Mutating an antibody Fv against Sm D1

The target is the Sm domain of the probable small nuclear ribonucleoprotein Sm D1 from Caenorhabditis elegans.

Target sequence: KLVRFLMKLSHETVNIELKNGTQVSGTIMGVDVAMNTHLRAVSMTVKNKEPVKLDTLSIRGNNIRYIILPDPL

Starting Fv, with each chain numbered sequentially: VH: EVQLVQSGAEVKKPGSSVKVSCKASGYSLLGNILHWVRQAPGQGLEWIGEIEPVLDSIKYNQKFKDRATLTVDKSTSTAYMELSSLRSEDTAVYYCARLGGENYHFALGVWGQGTLVTVSS VL: DIQMTQSPSSVSASVGDRVTITCKASQSIDDYLAWYQQKPGKSPKLLIYKDNNRASGVPSRFSDSGSGTDFTLTISSLQPEDFATYFCQQDYSDSPTFGGGTKVEIK

Predicted starting complex, target first:
Amino acid sequence: KLVRFLMKLSHETVNIELKNGTQVSGTIMGVDVAMNTHLRAVSMTVKNKEPVKLDTLSIRGNNIRYIILPDPL
Amino acid sequence: EVQLVQSGAEVKKPGSSVKVSCKASGYSLLGNILHWVRQAPGQGLEWIGEIEPVLDSIKYNQKFKDRATLTVDKSTSTAYMELSSLRSEDTAVYYCARLGGENYHFALGVWGQGTLVTVSS
Amino acid sequence: DIQMTQSPSSVSASVGDRVTITCKASQSIDDYLAWYQQKPGKSPKLLIYKDNNRASGVPSRFSDSGSGTDFTLTISSLQPEDFATYFCQQDYSDSPTFGGGTKVEIK
């Protein structure tokens, strides 16, 4: 249900907290049924580390704690 | 432009291990899930597992969980698949493959050339 | 695991023929199906993914149809370079699985 909504969010910029505490900001290129999330224009901050920029990042769905969406309706 | 180049063919004896390498060129392995798939002679494709090197996220096909090890050397952009306790039925071509870029993000759009591993007495 | 059953296992055809290959999933995979072409001694090459999207450089004679459990790859006018083995693959679950393959041979 949530996955199907996220699958429609191509080109939206989101913030993702991973189960290991990593914070990820990026623009969704795609989401599959297992919540695997493919991002572009990524800023990733590992806990207690400096932020890094990545052109792309693919995140396994089972590593996601939650996703923070832009502006509610 | 984006390529995955694998190590050469290997001949192994039963009970030994093999480690196949997969080096990315034209892009970084970081930020991309890399899959390993094998194909026995005249047979179809069998998924071994996947690794996401930034998050150190690894998933194995249950069939291979106790024998396969996936790793990545980030400094050389090289992934490795090690399979231990080899048997004759492990004879196959081993492929690394990644999800495609924007046009292939849900399918395996980039494949290595394959590595033949032959296990014989 | 989701089983992917592919048929036929082989087909003999001539240049210019229309070729159809079917792939059936053991449970619904929505439209999360990919098709690959593999020539002897070569790695698989992605042809079509999710909902009839052709990979870059794949000719328009390749198309797929279907959703849920039943899918068909169609080559509308077979060319000499199309003689190969074709595989389907589901990308719906965490554990991708492949069909057994269909060999398209010259008649």

Every structure and binding outcome here comes from computation, with no experiment behind it.

The first mutant, heavy-chain G31T in CDR-H1, leaves predicted binding about the same. It adds a small branched side chain, but neither version docks reliably enough to assign contacts. The starting design remains the current lead.

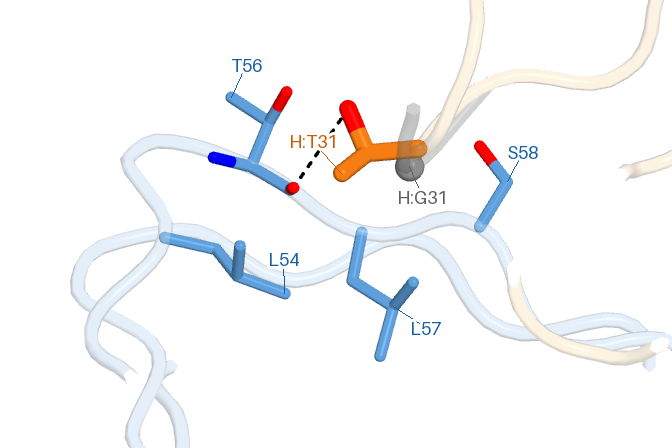
Heavy-chain G31T, with the old side chain in gray, the new one in orange, and target Leu54, Thr56, Leu57 and Ser58 in blue. The close-ups each come from a single predicted structure, whose polar contacts are dashed; the description keeps to bonds found in a majority of the models.

Heavy-chain I33K in CDR-H1 with E50W in CDR-H2 gives a poorer predicted binder. The pair adds a positive charge and replaces an acid with a bulky ring. The pose is still uncertain, so contacts cannot explain the decline.

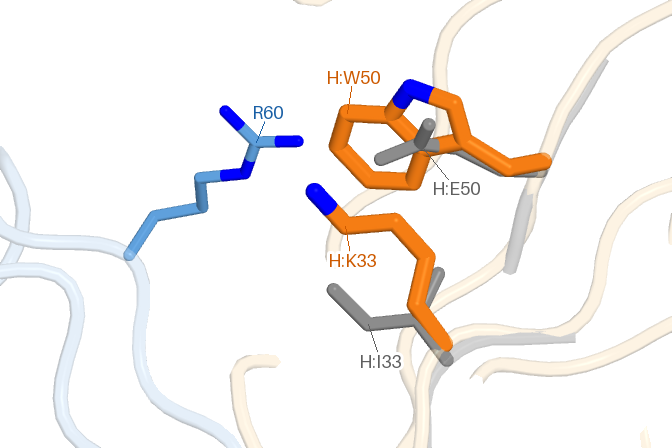
Heavy-chain I33K and E50W near target Arg60, with the old binder laid onto the new pose.

Heavy-chain I33L with E52Q in CDR-H2 is predicted to be tolerated, without gain. Both mutations roughly preserve size, and the second removes a charge. No dependable pose emerges, and neither is kept.

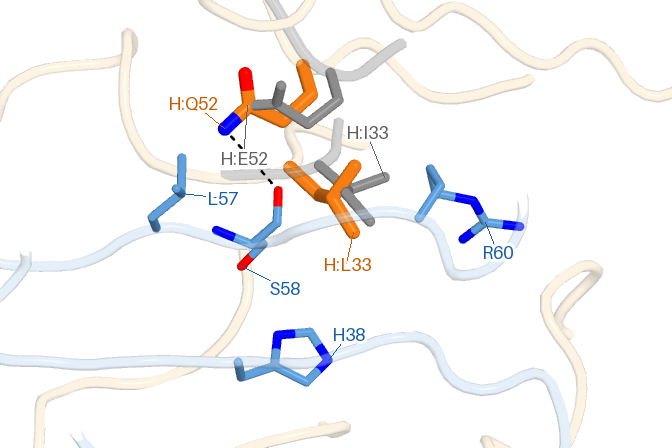
Heavy-chain I33L and E52Q with target His38, Leu57, Ser58 and Arg60.

With heavy-chain N32H in CDR-H1 and G101F in CDR-H3, the modelled interface improves. A credible pose appears, in which His32 hydrogen-bonds to target Thr56 and the Phe101 ring rests against the same residue. Threonine offers both a hydroxyl and a methyl group, which may suit this polar and nonpolar pair, though their contributions cannot be separated. This mutant becomes the current lead.

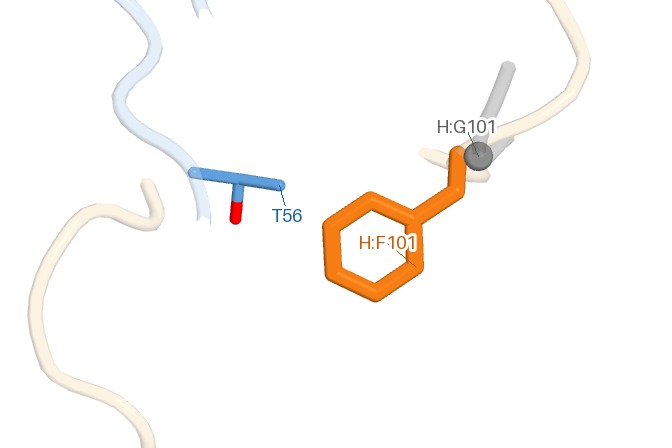
Heavy-chain G101F beside target Thr56.

Heavy-chain E52Q and S57E, both in CDR-H2, leave the modelled interface about as good as before. Glu52 only grazes the target strand from Leu57 to Ile59, whereas Gln52 hydrogen-bonds to the backbone of target Ser58. Position 57 trades its hydrogen bond to target Asn63 for simple packing. Gain and loss may cancel, and the current lead stands.

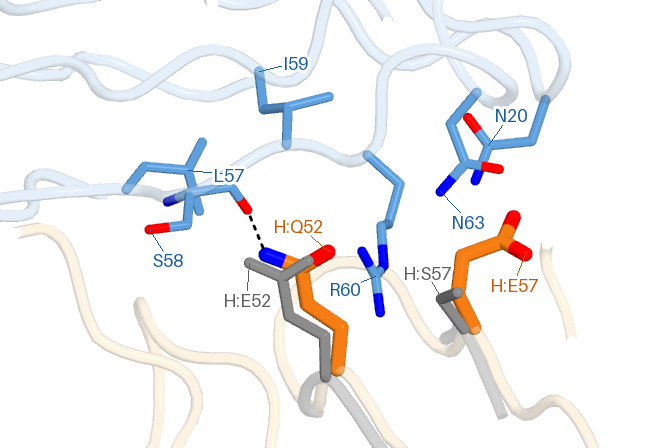
Heavy-chain E52Q and S57E with target Asn20, Leu57 through Arg60, and Asn63.

Heavy-chain F106H in CDR-H3 with light-chain K50H in CDR-L2 is predicted to be damaging. In the current lead, Phe106 lies against target Asn36 and His38, while Lys50 hardly reaches target Val33. The mutant no longer docks reliably and is dropped. Losing the phenylalanine packing is a plausible cause, but it is not isolated.

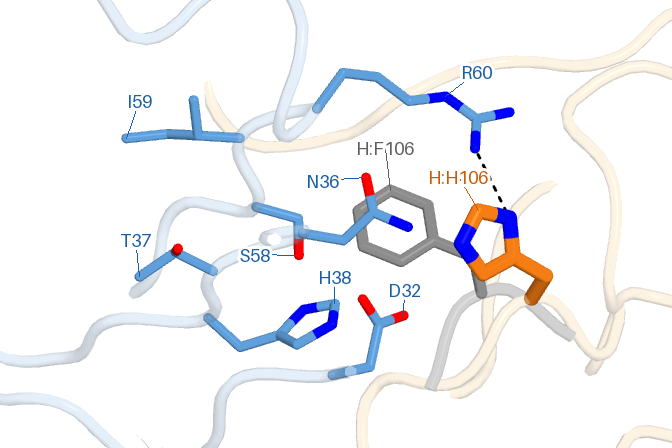
Heavy-chain F106H among target residues including Asn36, Thr37 and His38.

Heavy-chain E52Q with Y104F in CDR-H3 is probably a poorer predicted binder. Gln52 again bonds to the target Ser58 backbone, and Phe104 adds target Gly30 to the tyrosine's contact with Met29. However, the pose moves. Heavy-chain Gly31, Ile33 and Phe106 lose contacts with target Ser58, Arg60 and His38 respectively, and heavy-chain Lys74 approaches the like-charged target Lys49. These costs may outweigh the gains.

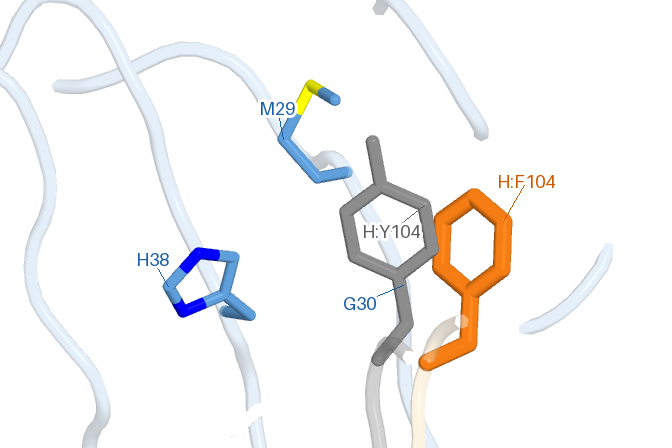
Heavy-chain Y104F with target Met29, Gly30 and His38.

Light-chain Y32L in CDR-L1 gives a far better predicted binder. Tyr32 sits against target loop residues Val33 and Ala34 and hydrogen-bonds to the Ala34 backbone. Leu32 gives up that bond and packs against target Asp32 and Val33. Meanwhile, light-chain Asp30 reaches target Val33 and heavy-chain His35 gains a hydrogen bond to target Arg60. The smaller aliphatic side chain may let the Fv settle more closely around this loop. The mutation joins the current lead.

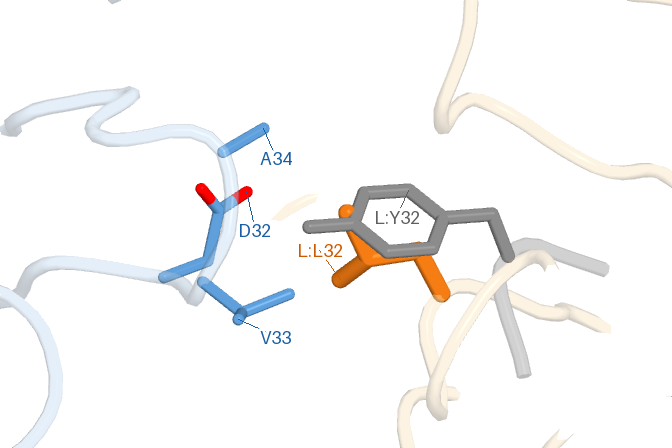
Light-chain Y32L against target Asp32, Val33 and Ala34.

With heavy-chain E52D and light-chain D91N in CDR-L3, the modelled interface deteriorates sharply. Asp52 finds a hydrogen bond to target Asn63, but neutral Asn91 cannot keep the salt bridge that Asp91 makes with target Arg60. The Fv shifts, and heavy-chain His35 also loses that arginine. The missing charge pair is a likely cause, although the shortened acid at 52 may contribute.

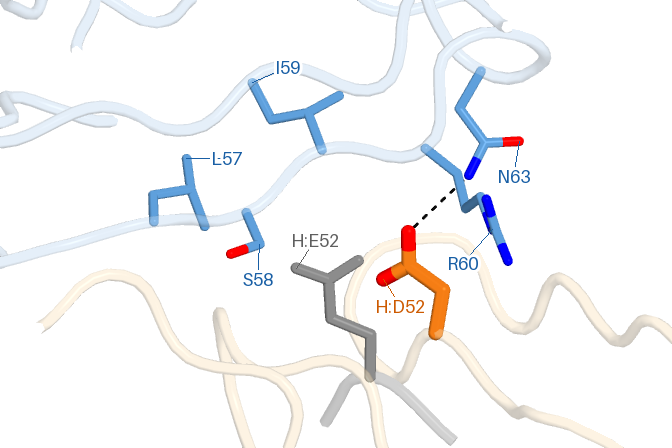
Heavy-chain E52D with target Leu57 through Arg60 and Asn63.

Heavy-chain G31Y with E52D is a much poorer predicted binder. The backbone-to-backbone hydrogen bond between Gly31 and target Ser58 gives way to tyrosine packing on target Leu54, and Asp52 only brushes Ser58. Heavy-chain Ile33 comes away from target Ser58 and Arg60. The ring may be too bulky, or Asp52, shared with the previous mutant, may be the problem.

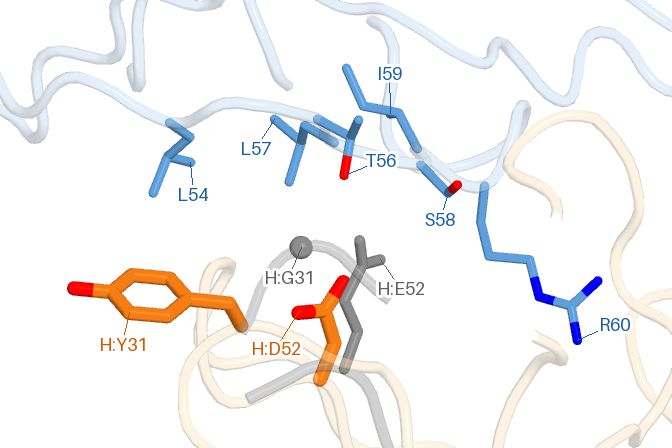
Heavy-chain G31Y and E52D with target Leu54 and Thr56 through Arg60.

Heavy-chain S57Q and K59L in CDR-H2 are predicted to be damaging together. Ser57 scarcely meets target Asn63, whereas Gln57 hydrogen-bonds to it and to the backbone of target Ser58 and Arg60. Leu59, however, cannot replace the lysine's hydrogen bond to target Asn62. Elsewhere, heavy-chain Phe106 loses target Asn36, and light-chain Asp91 comes close to another acid, target Asp32. The extra bonds apparently fail to compensate.

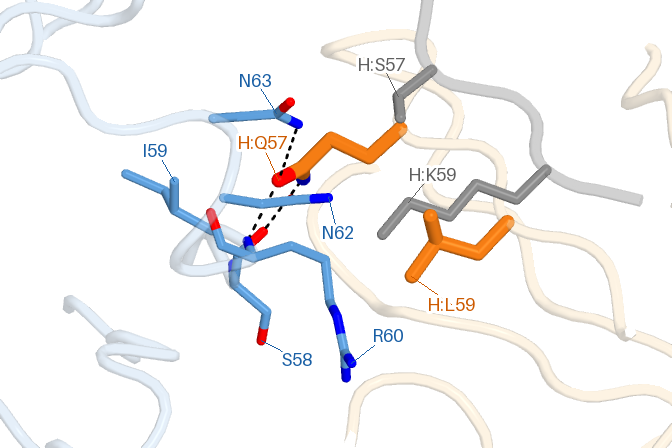
Heavy-chain S57Q and K59L with target Ser58 through Arg60, Asn62 and Asn63.

Heavy-chain K59E alone is predicted to be tolerated, with no net change. It also loses the bond to target Asn62, suggesting that this bond is dispensable. Compensation is possible too, since heavy-chain His105 picks up target Gly30, Val31 and Asp32 as its neighbours lose some packing. The current lead keeps its lysine.

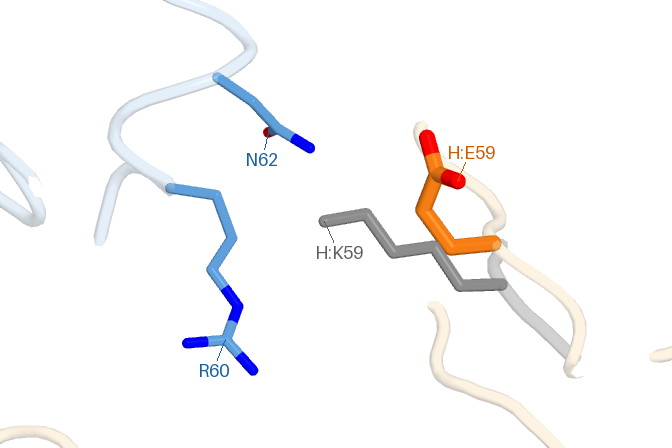
Heavy-chain K59E near target Arg60 and Asn62.

Heavy-chain E52Q with L99E in CDR-H3 is about as good a predicted binder as the current lead. Two marginal contacts give way to hydrogen bonds with target Ser58, but heavy-chain Ile33 loses its packing on that serine and heavy-chain Val54 leaves target Leu54. Exchanging packing for polar bonds seems to break even, and the pair is not kept.

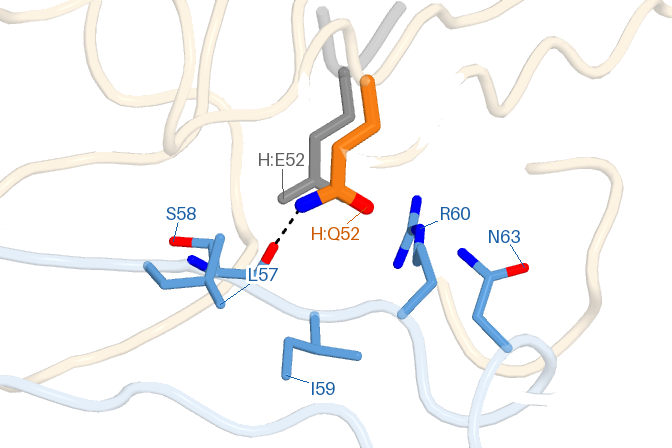
Heavy-chain E52Q with target Leu57 through Arg60 and Asn63.

With heavy-chain G31T and E52Q, the modelled interface improves greatly. Thr31 packs against target Leu54 in place of the glycine's backbone bond to target Ser58, while Gln52 supplies its own bond to the Ser58 backbone. Heavy-chain Glu50, Leu55 and Lys59 gain contacts with target Arg60, Asn20 and Asn63 respectively. Since G31T makes no difference in the starting design, its value seems to depend on Gln52, an established pose, or both. This mutant becomes the current lead.

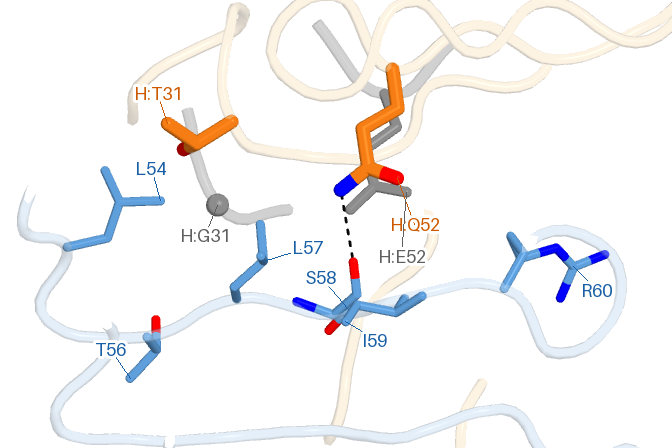
Heavy-chain G31T and E52Q with target Leu54 and Thr56 through Arg60.

Heavy-chain L30I in CDR-H1 with the light-chain reversion L32Y is predicted to be severely damaging. Ile30 reaches target Leu54, whereas Leu30 has no lasting contact. Tyr32 bonds to the backbone of target Val33 but lacks the leucine's contact with Ala34. The pose shifts, and heavy-chain contacts with target Asn20 and Asn62 are lost. This fits the earlier preference for leucine, though L30I may share the blame.

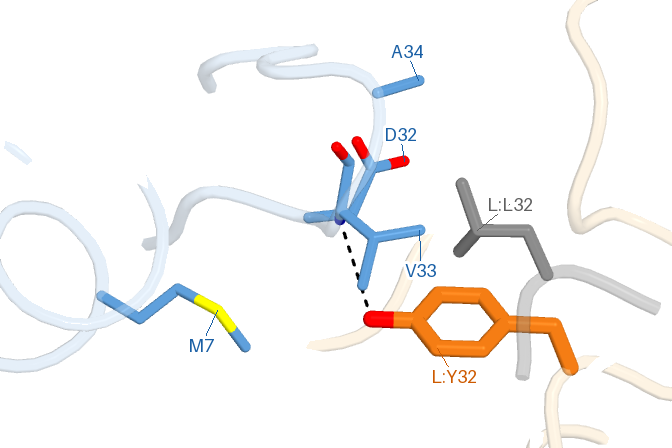
Light-chain L32Y with target Met7, Asp32, Val33 and Ala34.

The heavy-chain reversion T31G gives a far poorer predicted binder. Glycine recovers its backbone bond to target Ser58 but gives up Leu54, and heavy-chain Ile33 and Glu50 lose packing on target Ser58 and Arg60 respectively. Because Gln52 is still present, this isolates Thr31 as important, perhaps because its packing seats the neighbouring residues. Whether Gln52 is also required remains untested.

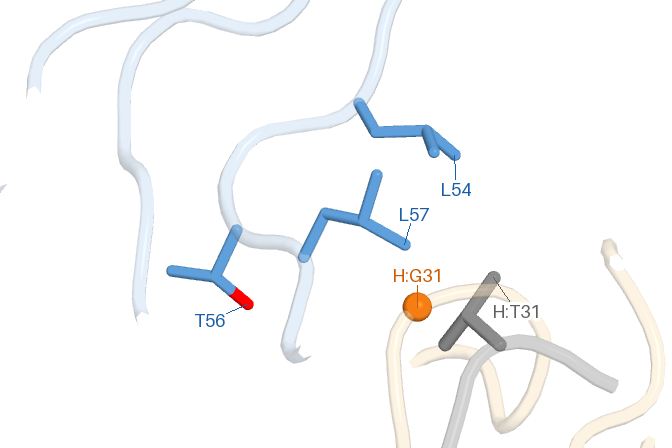
Heavy-chain T31G with target Leu54, Thr56 and Leu57.

The best design overall carries heavy-chain G31T, N32H, E52Q and G101F with light-chain Y32L. It is a far better predicted binder than the start, and its interface is modelled with confidence.

Final sequence: VH: EVQLVQSGAEVKKPGSSVKVSCKASGYSLLTHILHWVRQAPGQGLEWIGEIQPVLDSIKYNQKFKDRATLTVDKSTSTAYMELSSLRSEDTAVYYCARLGFENYHFALGVWGQGTLVTVSS VL: DIQMTQSPSSVSASVGDRVTITCKASQSIDDLLAWYQQKPGKSPKLLIYKDNNRASGVPSRFSDSGSGTDFTLTISSLQPEDFATYFCQQDYSDSPTFGGGTKVEIK

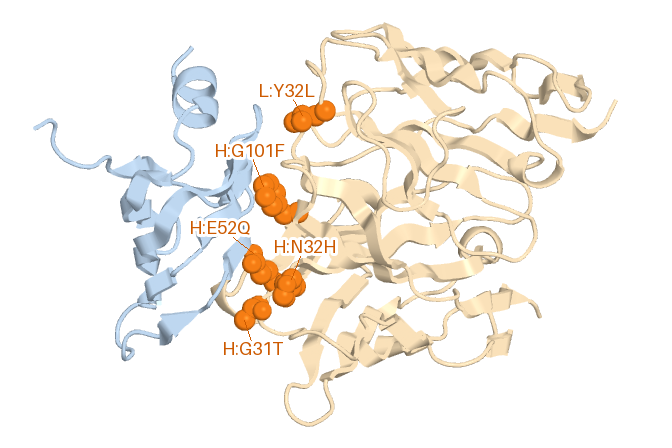
The whole final complex, with the target in pale blue, the binder in pale orange and the side chains that differ from the start as orange spheres.

The predictions favor modestly sized packing residues at the two positions where single mutations have large effects: light-chain Leu32 on target Asp32 to Ala34, and heavy-chain Thr31 on target Leu54. The model also places heavy-chain aromatics along the target's strands, with Phe101 now on Met29, Gly30 and His38, and Phe106 on Asn36 to His38. Aliphatic heavy-chain Val54 and Leu55 cover target Met44, Leu18 and Ile59.

On the polar side, the predictions favor acids around target Arg60, which forms salt bridges with heavy-chain Glu50 and light-chain Asp91 and is flanked by heavy-chain Ile33 and Leu99. Light-chain Asp30 pairs with target Arg4, and a neutral amide at heavy-chain 52 bonds to the target Ser58 backbone. Polar residues meet target Asn62 and Asn63, with some latitude at heavy-chain 57 and 59.

In this setting, the predictions disfavor tyrosine at light-chain 32 and glycine at heavy-chain 31, even though each makes a hydrogen bond. Paired mutations also warn, less conclusively, against removing the acids around target Arg60, replacing heavy-chain Phe106 with histidine, or putting tyrosine at heavy-chain 31 or aspartate at heavy-chain 52.